Scientist: The target is the bacterial very short patch repair endonuclease, with this sequence: MADIISPEQRSALMSRIRGKNTKPEQLVRRGLFSKGFRFRLHDTKLSGKPDLVFPKYRTVLFVNGCFWHGHNCILFRMPSTNRAFWETKIKRNRENDASNIALLAAEGWKVITLWECAIRGKDDQDVSTVLDLLAELIRENSTEKVMSIAGQQRGSK

The starting design is a 93-residue minibinder: SAAELQNYFNQFLEIMQLLLYTMRSVRLDLKDENKKRQIAALIKRVEKEARDSEALANELIAANASAEEIEAYRQKLGKLAVMLVDRFDEILQ

Co-folded model of the target and the binder:
């Protein structure tokens, strides 16, 4: 059975779409650098290839897109068409996220997840507030190794 | 066959769902009102094309479409997917 476009063309096309959604990571990277943080980007040797790695604080940061990771927030809508496919794909992504976080924590890393909804569509002051909180979480000596920052939650009970 | 047509539509829809999500997300961050309006219009166009493509697949299935008609559908969806993503890139230039 043929494809509507070749697998190579499909991969390239999907990468083009995802590449337009990199602004949250860029904002975080630039904001934390201006606050004096130094970090490594996309360390492939660590589980889940964290977006930012802060060796000084033994901390990793994931900047997650809400749709792709199935975050329960106002930015996520499960598609009504081809639902079984999307349920399976998002479930796999969530399982991978949980596994990677657990492995990193077991290796002594503090793991912070920043959800796209925390900064997408926010004004400069709100973004600055999120960056200040993020900076506090990175510097903090905490017994809690796994933390997240999110925006407005869907059905927040 | 019906299986082929459904498969082609599903491949198209997967791309369109990622495109729609990305456009909605990017639109929230845009400051340029003209670009925001163009993205909103493209979202509506993508939604319409998805509905029209589903309806066409169902119509071809019901009509026991020829191999030539099924191939034309496959090619149409491939070209349409590329064109819609190109439009998104153009708006953001």
């Amino acid at each position: 059975m043929a494809d509507i476009i070749s697998p190579e063309q499909r991969s390239a096309l999907m990468s083009r779409i995802r590449g337009k959604n990199t602004k949250p990571e860029q904002l975080v990277r630039r904001g934390l650098f201006s606050k004096g943080f130094r970090f490594r980007l996309h360390d492939t040797k660590l589980s889940g290839k964290p977006d930012l790695v802060f060796p000084k604080y033994r901390t990793v940061l994931f900047v997650n897109g809400c749709f792709w990771h199935g975050h329960n927030c106002i930015l996520f809508r499960m598609p009504s068409t081809n639902r079984a496919f999307w349920e399976t794909k998002i479930k796999r992504n969530r399982e991978n996220d949980a596994s990677n976080i657990a492995l990193l924590a077991a290796e002594g890393w503090k793991v912070i997840t920043l959800w796209e909804c925390a900064i997408r569509g926010k004004d400069d002051q709100d973004v600055s507030t999120v960056l200040d909180l993020l900076a506090e979480l990175i510097r903090e000596n905490s017994t809690e190794k796994v933390m997240s920052i999110a925006g407005q939650q869907r059905g927040s009970k | 066959s019906a299986a082929e047509l459904q498969n082609y539509f599903n491949q198209f829809l997967e791309i369109m769902q990622l495109l729609l999500y990305t456009m909605r997300s990017v639109r929230l961050d845009l400051k340029d009102e003209n670009k925001k309006r163009q993205i909103a219009a493209l979202i509506k166009r993508v939604e319409k094309e998805a509905r029209d493509s589903e309806a066409l697949a169902n119509e071809l299935i019901a009509a026991n479409a020829s191999a030539e008609e099924i191939e034309a559908y496959r090619q149409k969806l491939g070209k349409l997917a590329v064109m819609l993503v190109d439009r998104f890139d153009e708006i953001l230039q």

How does it sit on the target?

Colleague: The structures and binding effects here all come from computation, not measurement. The binder's helix 1 makes most of the interface. Its Ile15, Leu18 and Leu19 cover a hydrophobic patch formed by target Leu13, Met14, Ile17 and Trp68, while its Glu14 and Asp29 form salt bridges with target Arg10 and Arg120, respectively. On helix 3, binder Asp86 and Asp89 meet the positive charges of target Arg16 and Lys20. Each step builds on the best design so far, the parent.

Scientist: Is binding gained or reduced with Asn7 to Lys, Gln11 to Glu, Leu19 to Arg and Asp86 to Ser?

Colleague: Reduced, in the prediction. Binder Lys7 gains a salt bridge with target Asp3, but binder Glu11 puts a negative charge beside that same acid. Binder Ser86 offers target Arg16 a hydrogen bond in place of a salt bridge, and binder Arg19 brings charge against hydrophobic target Ile17. Any of these could outweigh the new pairing.

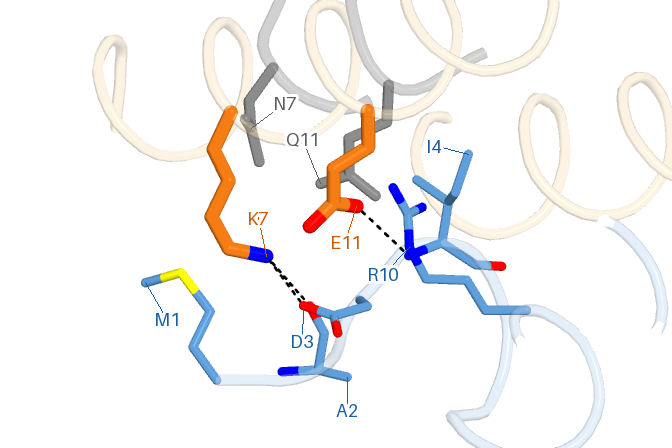
Gln11 to Glu and Asn7 to Lys near target Met1, Asp3 and Ile4, with old side chains gray, new ones orange and target residues blue. Only one of the repeated predictions is pictured each time, with dashes for its possible hydrogen bonds; the text goes by what most predictions agree on, which may be fewer bonds.

Scientist: Do Ala3 to Tyr, Leu18 to Ile, Arg74 to Phe and Leu77 to Val loosen the binder's hold?

Colleague: No, the predicted hold is about the same, so the parent stays. Binder Tyr3 reaches target Met1, while binder Ile18 gives up target Ile17 and Arg18. Binder Phe74 and Val77 still lie against target Ile4, though the phenylalanine cannot make the arginine's hydrogen bond to the target backbone.

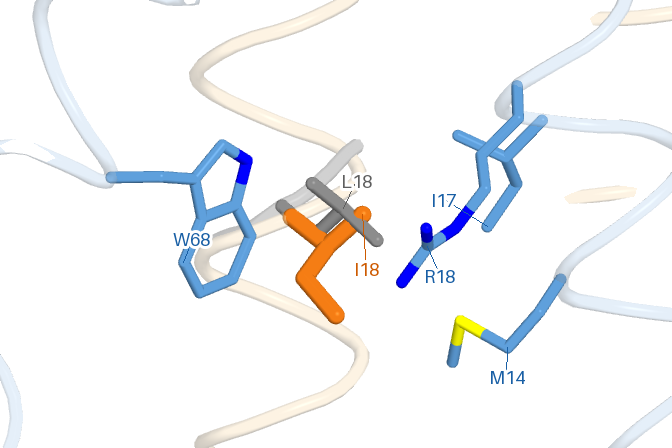
Leu18 to Ile among target Met14, Ile17, Arg18 and Trp68.

Scientist: Are Leu28 to Thr, Asp29 to Asn, Ala81 to Leu and Val82 to Leu deleterious?

Colleague: Yes, they are predicted to be. Binder positions 28 and 29 both let go of target Arg120, and the neutral asparagine cannot replace the aspartate's salt bridge. The new leucines rest against target Leu13, apparently without making up the loss.

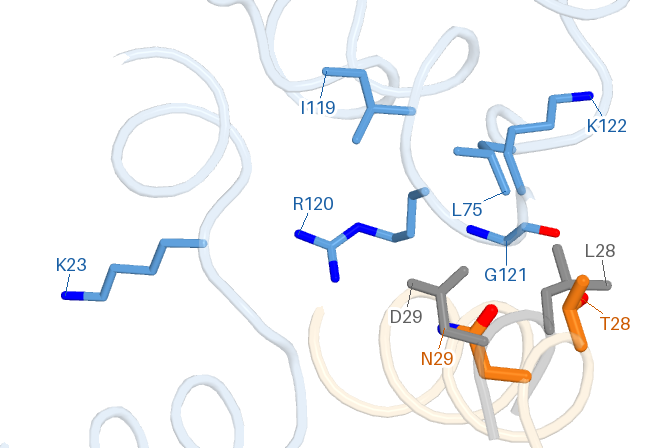
Asp29 to Asn and Leu28 to Thr near target Lys23, Arg120 and Gly121.

Scientist: Does Ala81 to Ser leave binding unchanged?

Colleague: Yes, computed binding is essentially unchanged. The alanine only grazes target Leu13, and the similarly small serine only grazes target Ile4 and Leu13, so little seems to be at stake.

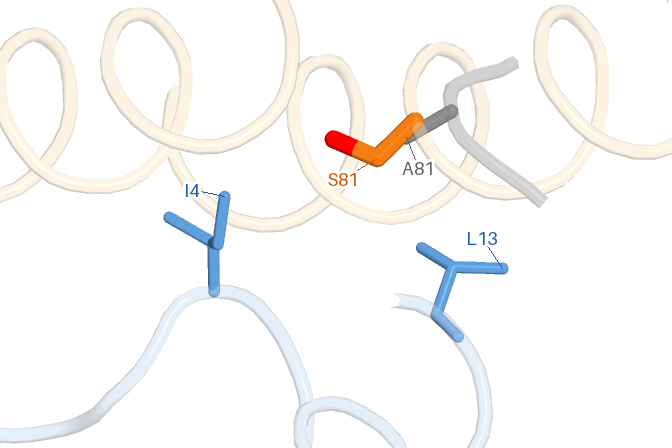
Ala81 to Ser beside target Ile4 and Leu13.

Scientist: Is binding gained or reduced with Ala50 to Gln?

Colleague: Neither, as modelled. This position on the binder's helix 2 makes no lasting contact with the target as either residue.

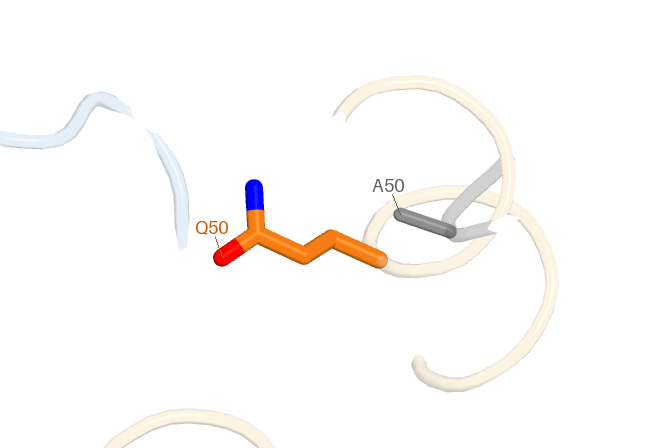
Ala50 to Gln, with no target residue close enough to draw.

Scientist: Does Leu18 to Ile, on its own, weaken the hold?

Colleague: No, the expected hold is much the same. Isoleucine loses target Ile17 and Arg18 but keeps target Met14 and Trp68, which suggests that this much hydrophobic contact suffices. The starting design is still the parent.

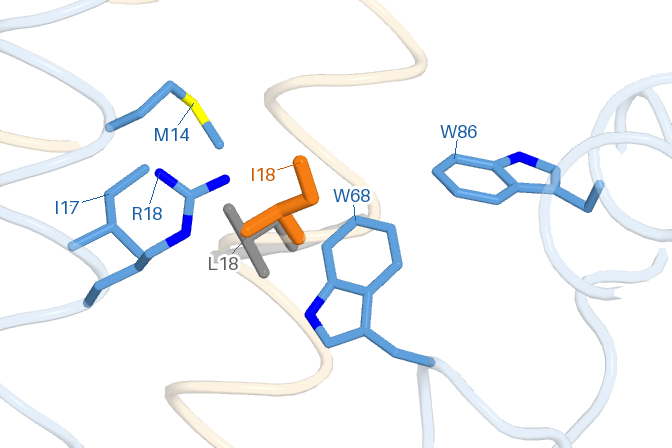
Leu18 to Ile with target Met14, Ile17, Arg18, Trp68 and Trp86.

Scientist: Is Leu13 to Ser in the binder deleterious?

Colleague: No, it is predicted to be highly advantageous, and it becomes the parent. The leucine lies against polar target Thr81 and Asn82, whereas the serine hydrogen-bonds to target Trp86. Binder Gln6, Asn10 and Arg51 also gain contacts with target Asn82, Phe85 and Thr81, respectively. A small polar side chain probably lets this stretch of the target settle closer.

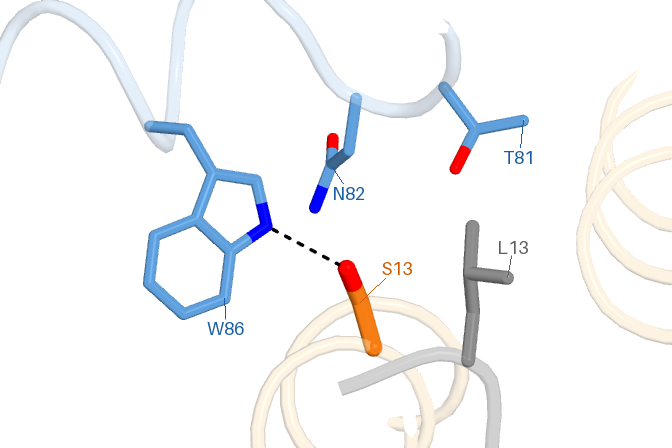
Leu13 to Ser near target Thr81, Asn82 and Trp86.

Scientist: Do Tyr21 to Val, Arg27 to Tyr, Ala50 to Gln and Ala81 to Ser leave binding unchanged?

Colleague: No, predicted binding goes up, and all four are carried forward. Binder Val21 loses the tyrosine's hydrogen bond to target Glu116 but stays against the aromatic rings of target Phe67 and Trp68. Binder Gln50 now meets target Thr81, and binder Ser13 adds a hydrogen bond to target Asn82. Binder positions 27 and 81 make little or no contact. No single change can take the credit, and those at 50 and 81 are each neutral in the starting design.

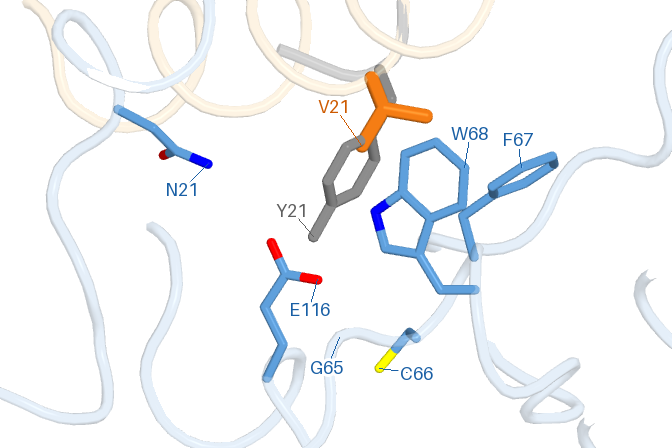
Tyr21 to Val near target Phe67, Trp68 and Glu116.

Scientist: Is binding gained or reduced with Ala3 to Tyr?

Colleague: Neither, by the prediction, so the parent stays. The ring turns a glancing contact with target Met1 into a fuller one, but chain ends are often mobile, and covering one may be worth little.

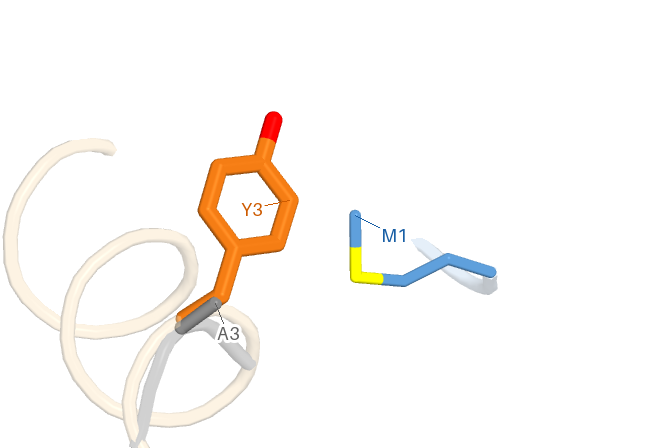
Ala3 to Tyr beside target Met1.

Scientist: Does Asn10 to Phe reduce how well the binder holds on?

Colleague: Yes, the modelled hold is reduced. The asparagine hydrogen-bonds to target Asn82 and touches target Phe85, while the phenylalanine merely leans on the former. Hydrogen bonds from binder Gln6 to target Asn82 and from binder Ser13 to target Trp86 also disappear. Despite new contacts elsewhere, the bulky ring seems to disrupt a useful polar network.

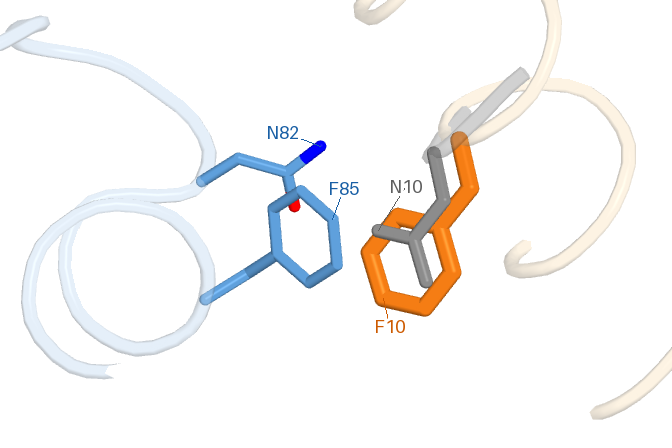
Asn10 to Phe beside target Asn82 and Phe85.

Scientist: Are Thr22 to Phe, Leu77 to Phe, Asp86 to Ser and Asp89 to Ser deleterious?

Colleague: Yes, severely so in the prediction. The serines remove the binder's salt bridges to target Arg16 and Lys20, leaving a hydrogen bond to the arginine. Binder Phe22 adds contact with target Arg18, while binder Phe77 largely loses target Ile4. The missing charge pairs are a plausible cause, though this step does not isolate them.

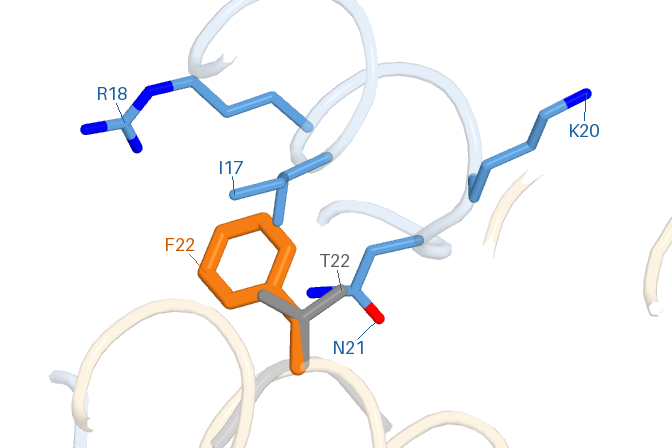
Thr22 to Phe among target Ile17, Arg18, Lys20 and Asn21.

Scientist: Do Glu4 to Asp, Asn10 to Gln, Gln17 to Pro and Phe88 to Val leave binding unchanged?

Colleague: No, computed binding goes down sharply. Binder Pro17 loses target Phe67, and proline, lacking a backbone amide hydrogen, may distort helix 1. Binder Gln10 misses the asparagine's hydrogen bond to target Asn82, so length may matter there as well as polarity. Binder Asp4 scarcely reaches target Met1, while binder Val88 retains target Lys20.

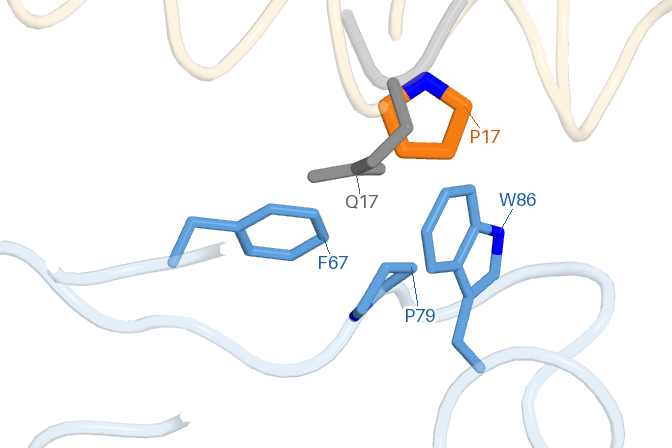
Gln17 to Pro near target Phe67, Pro79 and Trp86.

Scientist: Is binding gained or reduced with Phe12 to Met, Ser13 to Gly, Asp29 to Met and Glu54 to Leu?

Colleague: Greatly reduced, as modelled. Binder Gly13 has no hydroxyl to bond with target Asn82 and Trp86. Binder Met29 touches target Arg120 but forfeits the salt bridge and nearby hydrogen bonds, and binder Leu54 loses target Thr81 and Asn82. Binder position 12 is peripheral either way. Several polar anchors vanish together, so their shares are unclear.

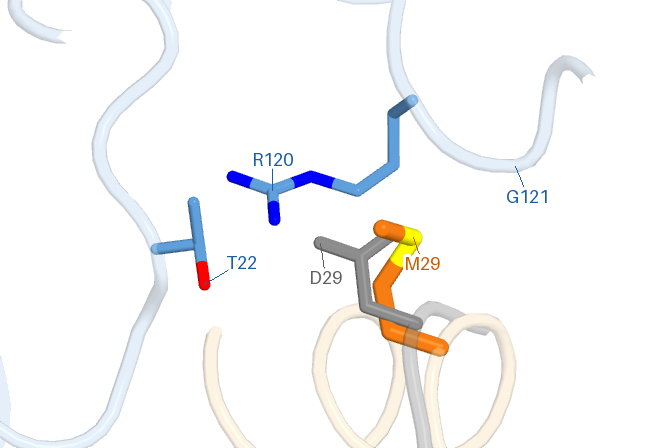
Asp29 to Met near target Thr22, Arg120 and Gly121.

Scientist: Does Val26 to Ile loosen the hold?

Colleague: No, the predicted hold is about the same. The larger side chain makes fuller contact with target Lys20, which the valine only brushes, but this brings no evident benefit.

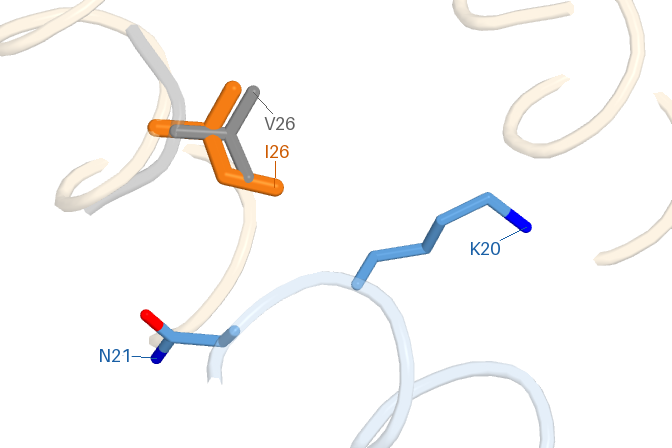
Val26 to Ile beside target Lys20 and Asn21.

Scientist: Is Ser81 to Val deleterious?

Colleague: No, it is predicted to be neutral. Valine settles against target Leu13, which the serine hardly reaches, while binder Ile15 loses that same residue. One hydrophobic contact may simply replace another.

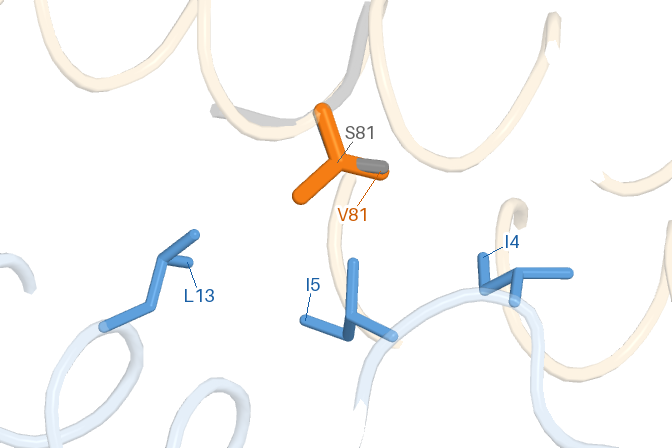
Ser81 to Val near target Ile4, Ile5 and Leu13.

Scientist: Does Tyr8 to Ile leave binding unchanged?

Colleague: Yes, expected binding is about level, and the parent is again retained. Both side chains cover target Ile4, so a ring appears unnecessary here, although binder Leu77 loses its own contact with that residue.

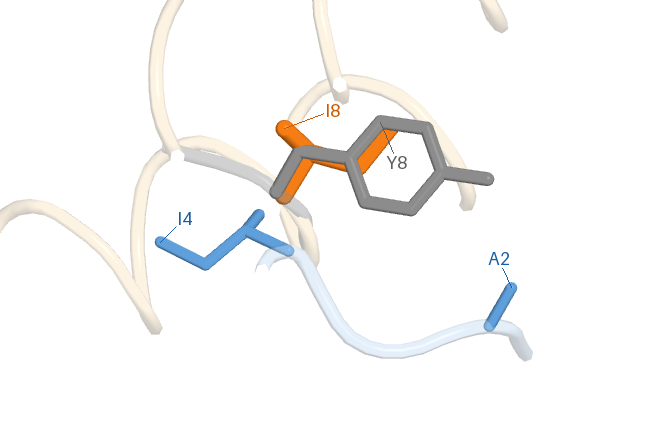
Tyr8 to Ile beside target Ala2 and Ile4.

Scientist: Is binding gained or reduced with Val21 to Glu, Arg24 to Thr, Gln50 to Met and Ser81 to Ala?

Colleague: Reduced, in the prediction. Binder Glu21 sets a charge against target Phe67 and Trp68, where shedding water is probably costly. Binder Met50 mostly loses target Thr81, binder Ser13 loses target Asn82, and binder position 81 remains marginal. Removing binder Arg24 from beside the like-charged target Arg77 does not rescue the combination.

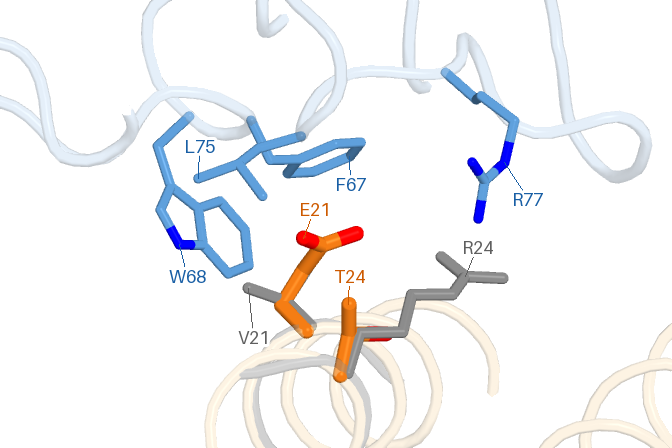
Val21 to Glu and Arg24 to Thr near target Phe67, Trp68, Leu75 and Arg77.

Scientist: Do Gln11 to Arg, Gln17 to Arg, Arg74 to Lys and Asp89 to Leu weaken the hold?

Colleague: Yes, the predicted hold is far weaker. The variant cannot be placed reliably on the target, so no new contacts can explain it. In the parent, binder Gln11 and Arg74 hydrogen-bond to the target's N-terminal backbone, binder Gln17 fits against target Phe67, Pro79 and Trp86, and binder Asp89 pairs with target Arg16 and Lys20. Adding positive charge while removing an acid may suit this basic surface poorly.

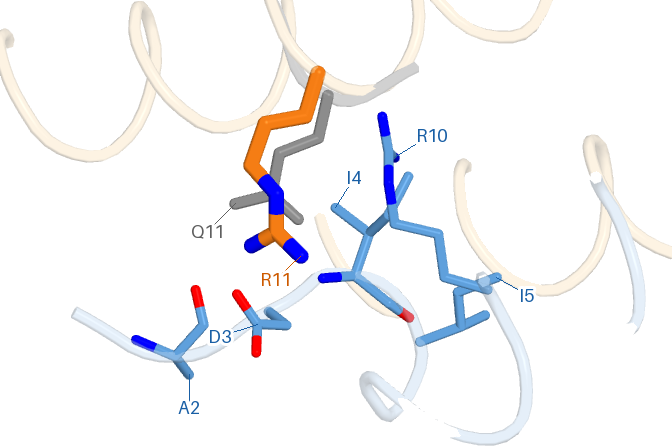
Gln11 to Arg, with the variant laid onto the parent's pose, near target Asp3, Ile4 and Arg10.

Scientist: Which design is best overall?

Colleague: The one carrying Leu13 to Ser, Tyr21 to Val, Arg27 to Tyr, Ala50 to Gln and Ala81 to Ser. It is predicted to bind far better than the start, with a confidently modelled interface. Its sequence is: SAAELQNYFNQFSEIMQLLLVTMRSVYLDLKDENKKRQIAALIKRVEKEQRDSEALANELIAANASAEEIEAYRQKLGKLSVMLVDRFDEILQ

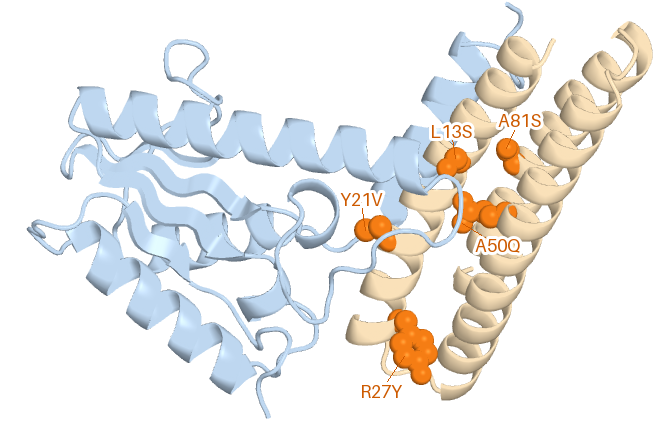
The whole final complex, with the target pale blue, the binder pale orange and side chains that differ from the start as orange spheres.

Scientist: What does this target want from a binder?

Colleague: The predictions favor small polar side chains facing target Asn82 and Trp86. Binder Ser13 and Asn10 have the clearest support, since single changes show each outperforming a bulky hydrophobic residue. Further along helix 1, they favor hydrophobic cover for target Met14, Phe67 and Trp68, with leucine or isoleucine at binder position 18 and valine at 21, alongside binder Gln17.

They also favor keeping binder Asp29, Asp86 and Asp89 opposite target Arg120, Arg16 and Lys20, although the evidence for these acids, as for positions 17 and 21, comes from grouped changes. Extra packing at binder positions 3, 26 and 81 brings little. The predictions argue against large hydrophobic residues at binder positions 10 and 13 and, less directly, against losing the salt bridges, putting proline within helix 1 or placing charge against the target's hydrophobic patches.